Fitting a helical minibinder to the pyocin activator protein PrtN

The chosen site on the pyocin activator protein PrtN sets oily and aromatic side chains beside charged groups and exposed backbone. A binder must cover the greasy parts without depriving the polar ones of water or a hydrogen-bond partner. Every complex described here is a computed model, and every binding outcome is a prediction rather than a measurement.

The target sequence is: MSENIVEFLKNDENKVEEIIKKYPITIPVSEVANLLGMTPKTVRAAIEDGNLGGVTWRTPGALNKGFNIPTSPFIRWYMQMRN

The starting binder, of 94 residues, is: SFETPEEAAEWLKNNEGINFKDIIEVIMELAETFSKKDVLKMIKIFMEVLEEKIEKTDDSSQKFNLQYVLNKLKELYEFLVKKFEEEEEEEEED

Folding the sequences together gives this model.
């Protein structure tokens, strides 16, 4: 039984590793949403409310496409929140 | 350690600084002692406790963290249900 739980945790670690490989500079909002089990709308609201960690910003005048999530600070925050 | 699921549920209700790692450690400890059915039941109880904590928490940052933990527990629950069903089907085929 514990082995199934360890497998679940390993799958989550693999998701993080794949995100770092695919998005070494910035992560799309949709990928952050998938990682957190939330919607893109919820992630954008978290950025605006200051509840998403790392270093995030909006590009002025760029509605939903203007949310920027640098990879390294976000992953560092995500791993701290998880631990 | 916990002797009953109720003790674990009370620990969760009273714990202010809940993170995913702490909950996983409790679940893994319970998995050493309890049946598959009882472990799934306890995870459901944990999800219900987390839902209540989210409703009662006023701090938006804490709500966000608790929502993440709840989402991961739901994923774990579904993963384990599927794994346990696969194990039962293999036993029945023999």
């Amino acid at each position: 039984m514990s082995e199934n739980i360890v497998e679940f945790l390993k799958n989550d670690e693999n998701k993080v590793e794949e995100i770092i490989k695919k998005y070494p500079i910035t992560i799309p909002v949709s990928e952050v949403a998938n990682l957190l089990g939330m919607t893109p709308k919820t992630v954008r609201a978290a950025i605006e409310d200051g509840n998403l960690g790392g270093v995030t910003w909006r590009t002025p005048g760029a509605l939903n496409k203007g949310f920027n999530i640098p990879t390294s600070p976000f992953i560092r925050w995500y791993m701290q929140m998880r631990n | 350690s916990f002797e009953t699921p109720e003790e674990a549920a009370e620990w969760l209700k009273n714990n202010e600084g809940i993170n995913f790692k702490d909950i996983i450690e409790v679940i893994m400890e319970l998995a050493e002692t309890f049946s598959k059915k009882d472990v799934l039941k306890m995870i459901k109880i944990f999800m219900e406790v987390l839902e209540e904590k989210i409703e009662k928490t006023d701090d938006s940052s804490q709500k966000f963290n608790l929502q993440y933990v709840l989402n991961k527990l739901k994923e774990l629950y579904e993963f384990l249900v599927k794994k346990f069903e696969e194990e039962e089907e293999e036993e029945e085929e023999d």

The binder meets the site mainly through its second and fourth helices. Each trial alters the best design so far, initially this starting sequence, and is compared with it. Residues belong to the binder unless assigned to the target.

The first trial puts tyrosine in place of Ser35, a loop residue grazing target Met1, and isoleucine in place of Glu87, which hydrogen-bonds from helix 4 to target Asn4. Per the model, recognition probably stays intact. Neither new side chain holds a steady contact, suggesting that the Glu87 bond is dispensable. The starting design stays.

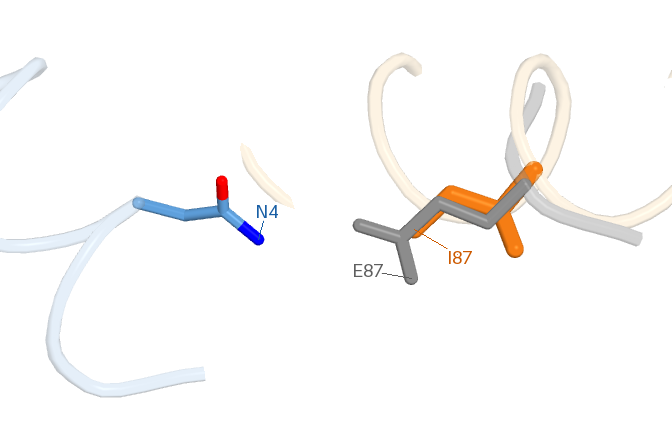
Isoleucine in place of Glu87 near target Asn4, with the old side chain gray, the new one orange and target residues blue. Here and below, any dashes link polar atoms that lie close in one sampled model; the text counts only contacts that most of the models share.

The binder is next changed on helix 4 by glycine in place of Ser60 and methionine in place of Lys72. Ser60 hydrogen-bonds to target Asn51, while Lys72 pairs with target Asp12, bonds to the backbone of target Leu35 and lies near the like charge of target Lys15. What follows is a predicted enhancement of binding, and both substitutions are kept. Met72 packs against target Phe8, Ser61 takes over hydrogen bonding to target Asn51 through a backbone bond, and Asn65 bonds to target Trp77. Trading a conflicted charge for nonpolar contact plausibly helps, though the glycine may contribute.

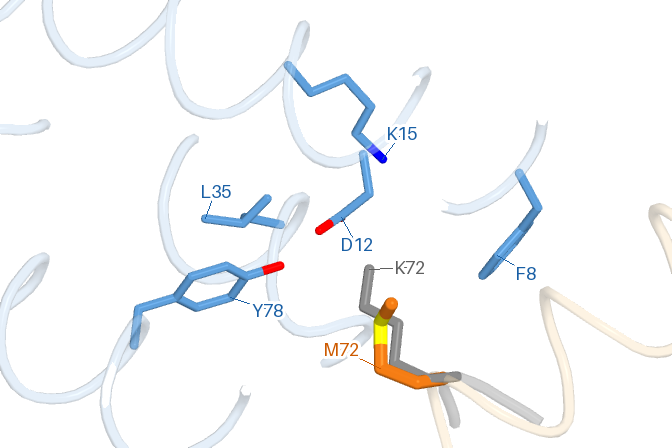
Methionine in place of Lys72, with target Phe8, Asp12, Lys15, Leu35 and Tyr78.

Trial 3 places methionine at Lys21, glutamine at Ser61 and isoleucine at Gln67. Lys21, on helix 2, brushes target Arg82 and Asn83; on helix 4, Ser61 meets target Asn51 and Gln67 rests on target Met38. Compared with the best design so far, the set produces looser predicted binding and is dropped. Met21 adds packing against target Leu9, Arg82 and Asn83, but position 61 stops packing on target Asn51, and Tyr68 loses its hydrogen bond to target Tyr78. The helix 4 losses may outweigh the gain.

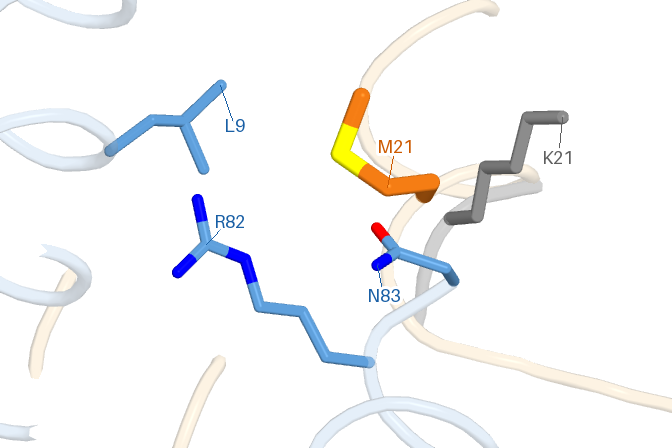
Methionine in place of Lys21, with target Leu9, Arg82 and Asn83.

Trial 4 has glutamine in place of Lys21, at the fringe of target Arg82 and Asn83, and arginine in place of Met72, which lies on target Phe8. The modeled binder ends up binding far worse, and the pair is discarded. Arg72 still touches that ring and forms a salt bridge with target Asp12, but Phe20 leaves target Leu9 and Asn65 releases target Trp77. As with the original lysine, a positive charge may suit position 72 poorly, although Gln21 could also be responsible.

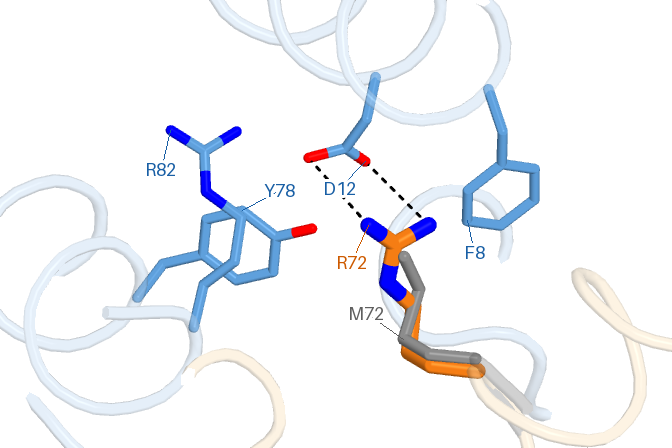
Arginine in place of Met72, with target Phe8, Asp12, Tyr78 and Arg82.

Trial 5 introduces tyrosine in place of Lys36, which skims target Met1 from helix 3, and aspartate in place of Leu76, which packs from helix 4 against target Phe8. The binder is now predicted to bind much less readily, and neither is retained. The model finds no reliable arrangement of the complex. A likely cause is the cost of stripping water from a carboxylate beside an aromatic ring.

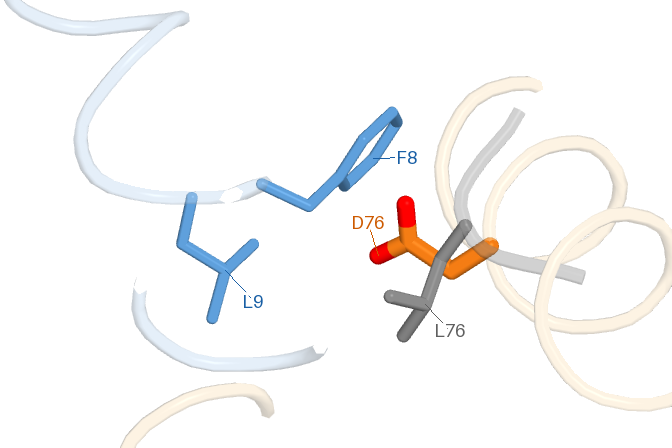
Aspartate in place of Leu76, with target Phe8 and Leu9.

Trial 6 uses asparagine in place of Gln67, the neighbor of target Met38, and arginine in place of Leu76, the neighbor of target Phe8. Applied to the best design so far, the pair strongly disfavors binding in the model and is set aside. Again the binder cannot be placed with confidence. Charges of both signs at position 76 now accompany large losses, suggesting a need for a nonpolar residue, though neither is tested alone.

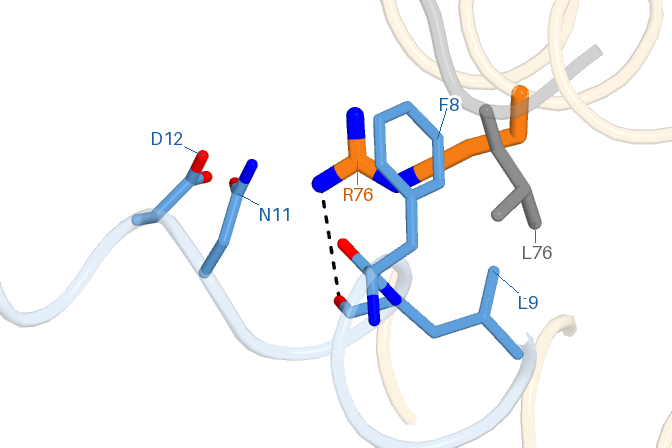
Arginine in place of Leu76, with target Phe8, Leu9, Asn11 and Asp12.

Trial 7 combines lysine in place of Phe20, valine in place of Gly60 and tyrosine in place of Phe64. Phe20, on helix 2, touches target Leu9 and Arg82, Gly60 grazes target Asn51, and Phe64 sits among target Leu36, Met38, Ala46, Leu52 and Trp77. Per the model, these probably impair recognition severely, and none is kept. No dependable complex emerges. A charge or a hydroxyl in nonpolar surroundings could be the cause, as could crowding at position 60.

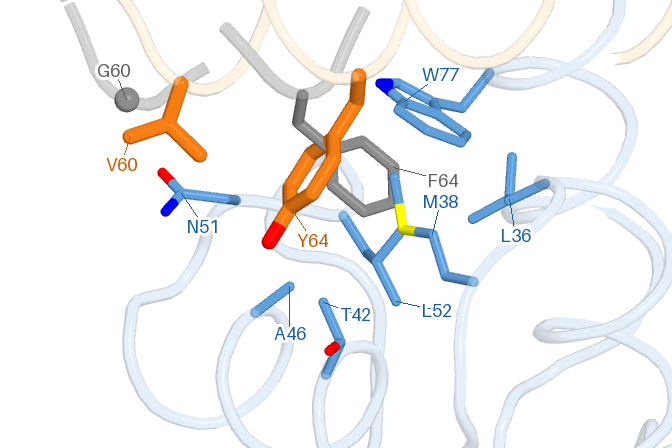
Tyrosine in place of Phe64 and valine in place of Gly60, with target Leu36, Met38, Ala46, Asn51, Leu52 and Trp77.

In trial 8 the binder is changed by aspartate in place of Asn19, glutamine in place of Lys21 and alanine in place of Ser35. Asn19, in a loop, hydrogen-bonds to the backbone of target Asn83; the other two lightly touch target Arg82 and Asn83, and target Met1, respectively. A large predicted impairment follows, and the set is dropped. Asp19 loses the bond and scarcely reaches the target, while Asn65 and Tyr68 both leave target Trp77. Aspartate cannot donate a side-chain hydrogen bond, which may matter, but Gln21 is also common to this loss and that of trial 4.

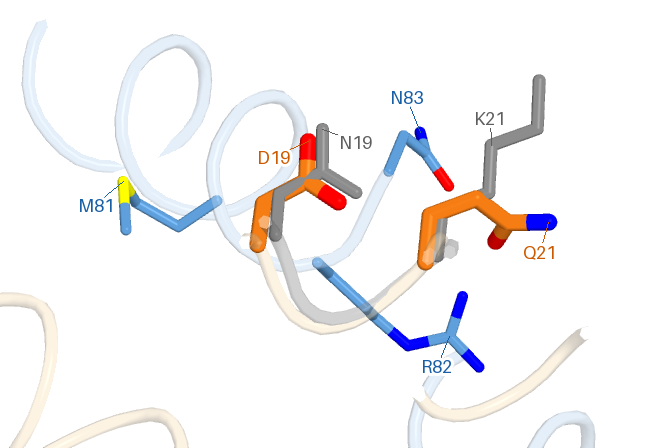
Aspartate in place of Asn19 and glutamine in place of Lys21, with target Met81, Arg82 and Asn83.

Trial 9 sets isoleucine in place of Ala31, on helix 2 against target Met1, and leucine in place of Tyr68, which lies among target Leu36, Trp77, Tyr78 and Met81 and hydrogen-bonds to Tyr78. Relative to the best design so far, this produces looser computed binding and is not adopted. Ile31 additionally reaches target Ile5, but Leu68 loses all contact with target Tyr78. Leucine probably lacks the reach and polar tip that this position uses.

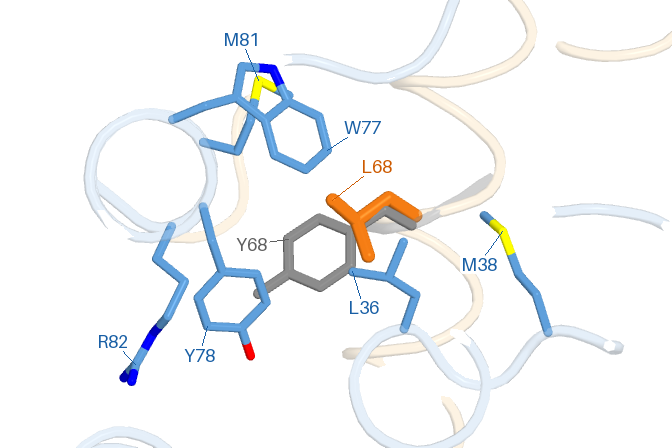
Leucine in place of Tyr68, with target Leu36, Trp77, Tyr78 and Met81.

Trial 10 brings threonine in place of Ser35, barely against target Met1; isoleucine in place of Phe64, in the hydrophobic patch around target Met38; and glutamine in place of Asn65, which bonds to target Trp77 and packs on target Met81. In the model the binder ends up binding about as well as before, so the best design so far stands. Ile64 keeps target Met38, Ala46 and Trp77, and Gln65 keeps only target Met81. Apparently neither the ring at 64 nor the hydrogen bond at 65 is essential.

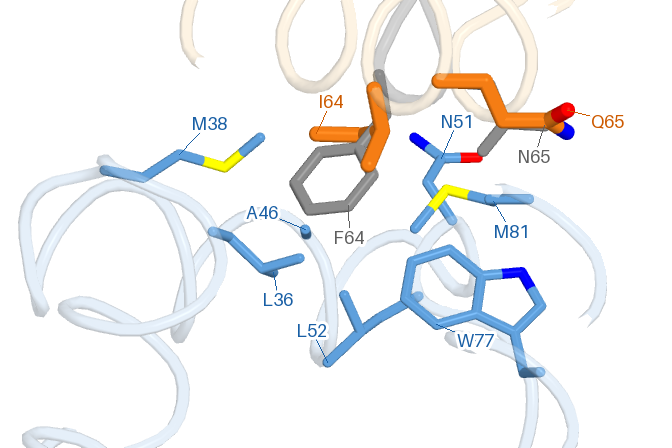
Isoleucine in place of Phe64 and glutamine in place of Asn65, with target Met38, Ala46, Trp77 and Met81.

Trial 11 puts leucine in place of Ser61, the partner of target Asn51; methionine in place of Phe64, in the same hydrophobic patch; and serine in place of Asn71, which bonds from helix 4 to the backbone of target Leu36 and Gly37. The binder is now expected to bind less readily, and these are discarded. Leu61 packs without the hydrogen bond, Met64 touches only target Met38 and Trp77, and Ser71 no longer bonds to target Gly37. Any of these losses could account for the decline.

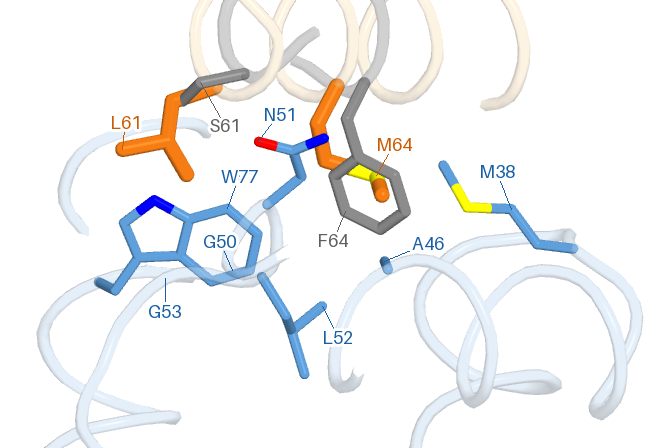
Methionine in place of Phe64 and leucine in place of Ser61, with target Met38, Ala46, Asn51, Leu52 and Trp77.

Trial 12 has proline in place of Gly60 and leucine in place of Val69, helix 4 residues that just brush target Asn51 and Met81, respectively. Together they strongly disfavor predicted binding and are dropped. The new side chains also make little contact, but Ser61 stops packing on target Asn51 and Asn65 loses target Trp77. Proline's rigid backbone may displace this end of the helix.

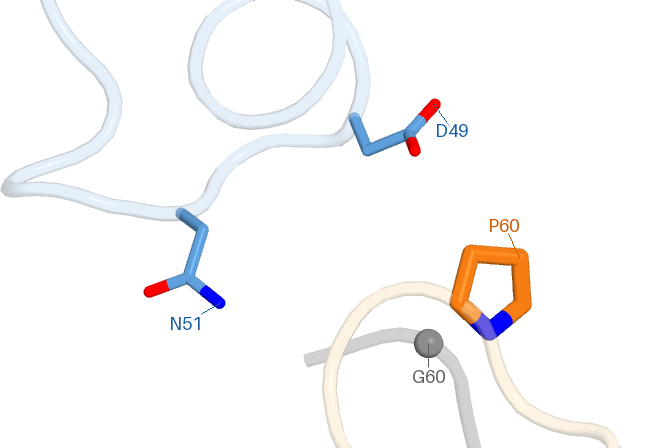
Proline in place of Gly60, with target Asp49 and Asn51.

Trial 13 joins methionine in place of Lys21, close to target Arg82 and Asn83; glutamine in place of Phe34, a loop residue skimming target Met1; and glutamine in place of Asn65, against target Trp77 and Met81. Per the model, they probably enhance recognition, and all are carried forward. Met21 packs on target Leu9, Arg82 and Asn83, with a backbone hydrogen bond to Arg82, while Phe20 shifts onto target Phe8 and Ile24 meets target Ile5. This closer seating of helix 2 may help, but Met21 also appears in the weaker design of trial 3, so its companions evidently matter.

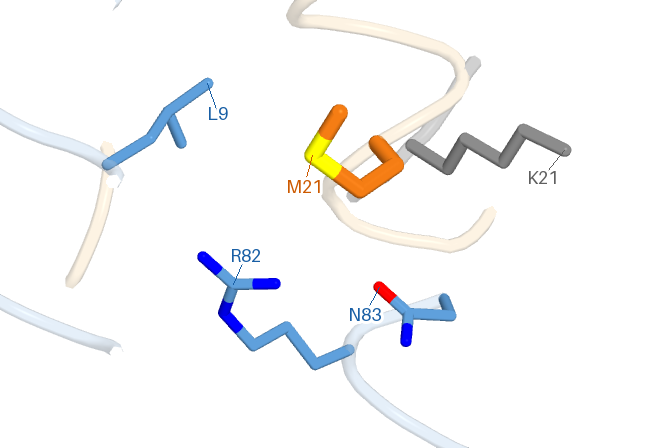
Methionine in place of Lys21, with target Leu9, Arg82 and Asn83.

In trial 14 the binder is changed by threonine in place of Asn19, which touches target Arg82 and bonds to the backbone of target Asn83, and isoleucine in place of Phe64, which spans the patch from target Leu36 to Trp77. What follows is a predicted enhancement, and both are kept. Thr19 gives up the hydrogen bond and packs on target Met81 and Asn83, while Ile64 again covers less than the ring did. Since Ile64 is part of a neutral result in trial 10, threonine's packing may be the advantage, though this is not isolated.

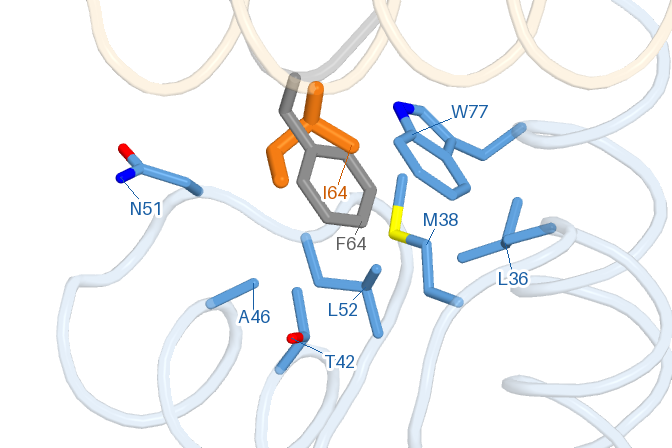
Isoleucine in place of Phe64, with target Leu36, Met38, Ala46, Asn51, Leu52 and Trp77.

Trial 15 puts histidine in place of both Tyr68, which packs on target Leu36, Tyr78, Met81 and Arg82 and bonds to Tyr78, and Asn71, which bonds to the backbone of target Leu36 and Gly37. Against the best design so far, the pair produces looser predicted binding and is not kept. His68 preserves the tyrosine's contacts, but His71 merely packs, and Phe20 loses a backbone bond to target Met81. The missing backbone bonds are a likely cost.

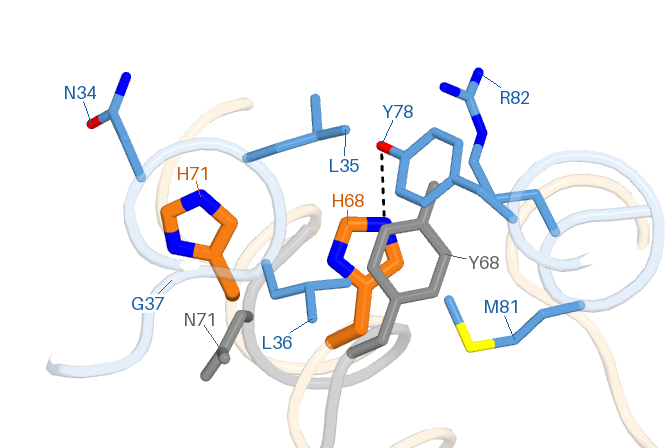
Histidine in place of Tyr68 and Asn71, with target Leu36, Gly37, Tyr78, Met81 and Arg82.

Trial 16 has serine in place of Thr19, which rests on target Met81 and Asn83, and histidine in place of Tyr68, the partner of target Tyr78. The modeled binder ends up binding far worse, and both are discarded. Ser19 bonds to the backbone of target Arg82 and Asn83 but leaves Met81. His68 makes no bond to target Tyr78, and Phe20 again loses its backbone bond. Threonine's methyl group and tyrosine's longer ring may both help seat the binder here.

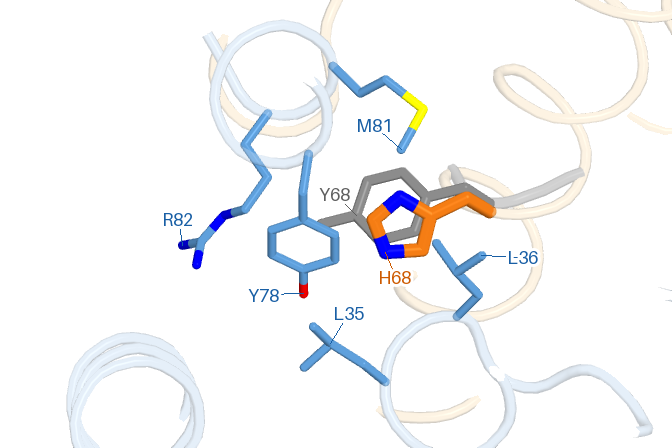
Histidine in place of Tyr68, with target Leu36, Tyr78, Met81 and Arg82.

The best design overall is that of trial 14, carrying Thr19, Met21, Gln34, Gly60, Ile64, Gln65 and Met72. Its interface is modeled with confidence, and it is predicted to bind far better than the start.

Its sequence is: SFETPEEAAEWLKNNEGITFMDIIEVIMELAETQSKKDVLKMIKIFMEVLEEKIEKTDDGSQKIQLQYVLNMLKELYEFLVKKFEEEEEEEEED

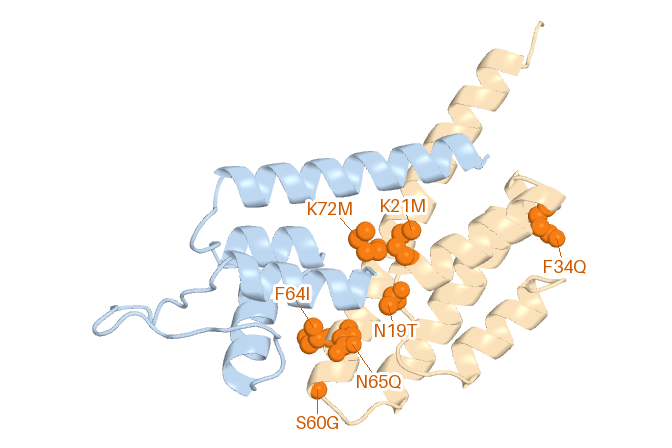
The final complex, with the target pale blue, the binder pale orange and side chains that differ from the start as orange spheres.

The predictions favor nonpolar cover for target Ile5, Phe8 and Leu9, supplied by Phe20, Met21, Ile24, Met28, Met72, Leu76, Phe79 and Leu80. The patch of target Met38, Ala46 and Trp77 accepts isoleucine or phenylalanine at position 64. The favored polar contacts are uncharged: Tyr68 to target Tyr78, Asn71 to the backbone of target Leu36 and Gly37, Ser61 to target Asn51, and the backbone of positions 20 and 21 to that of target Met81 and Arg82, with Thr19 packing alongside. Positions 35 and 87 appear tolerant.

The predictions discourage charge at positions 20, 72 and 76, even where a salt bridge can form, as well as valine or proline at 60, glutamine at 21 and smaller replacements for Tyr68. Because every trial combines substitutions, these preferences are inferences from groups of changes.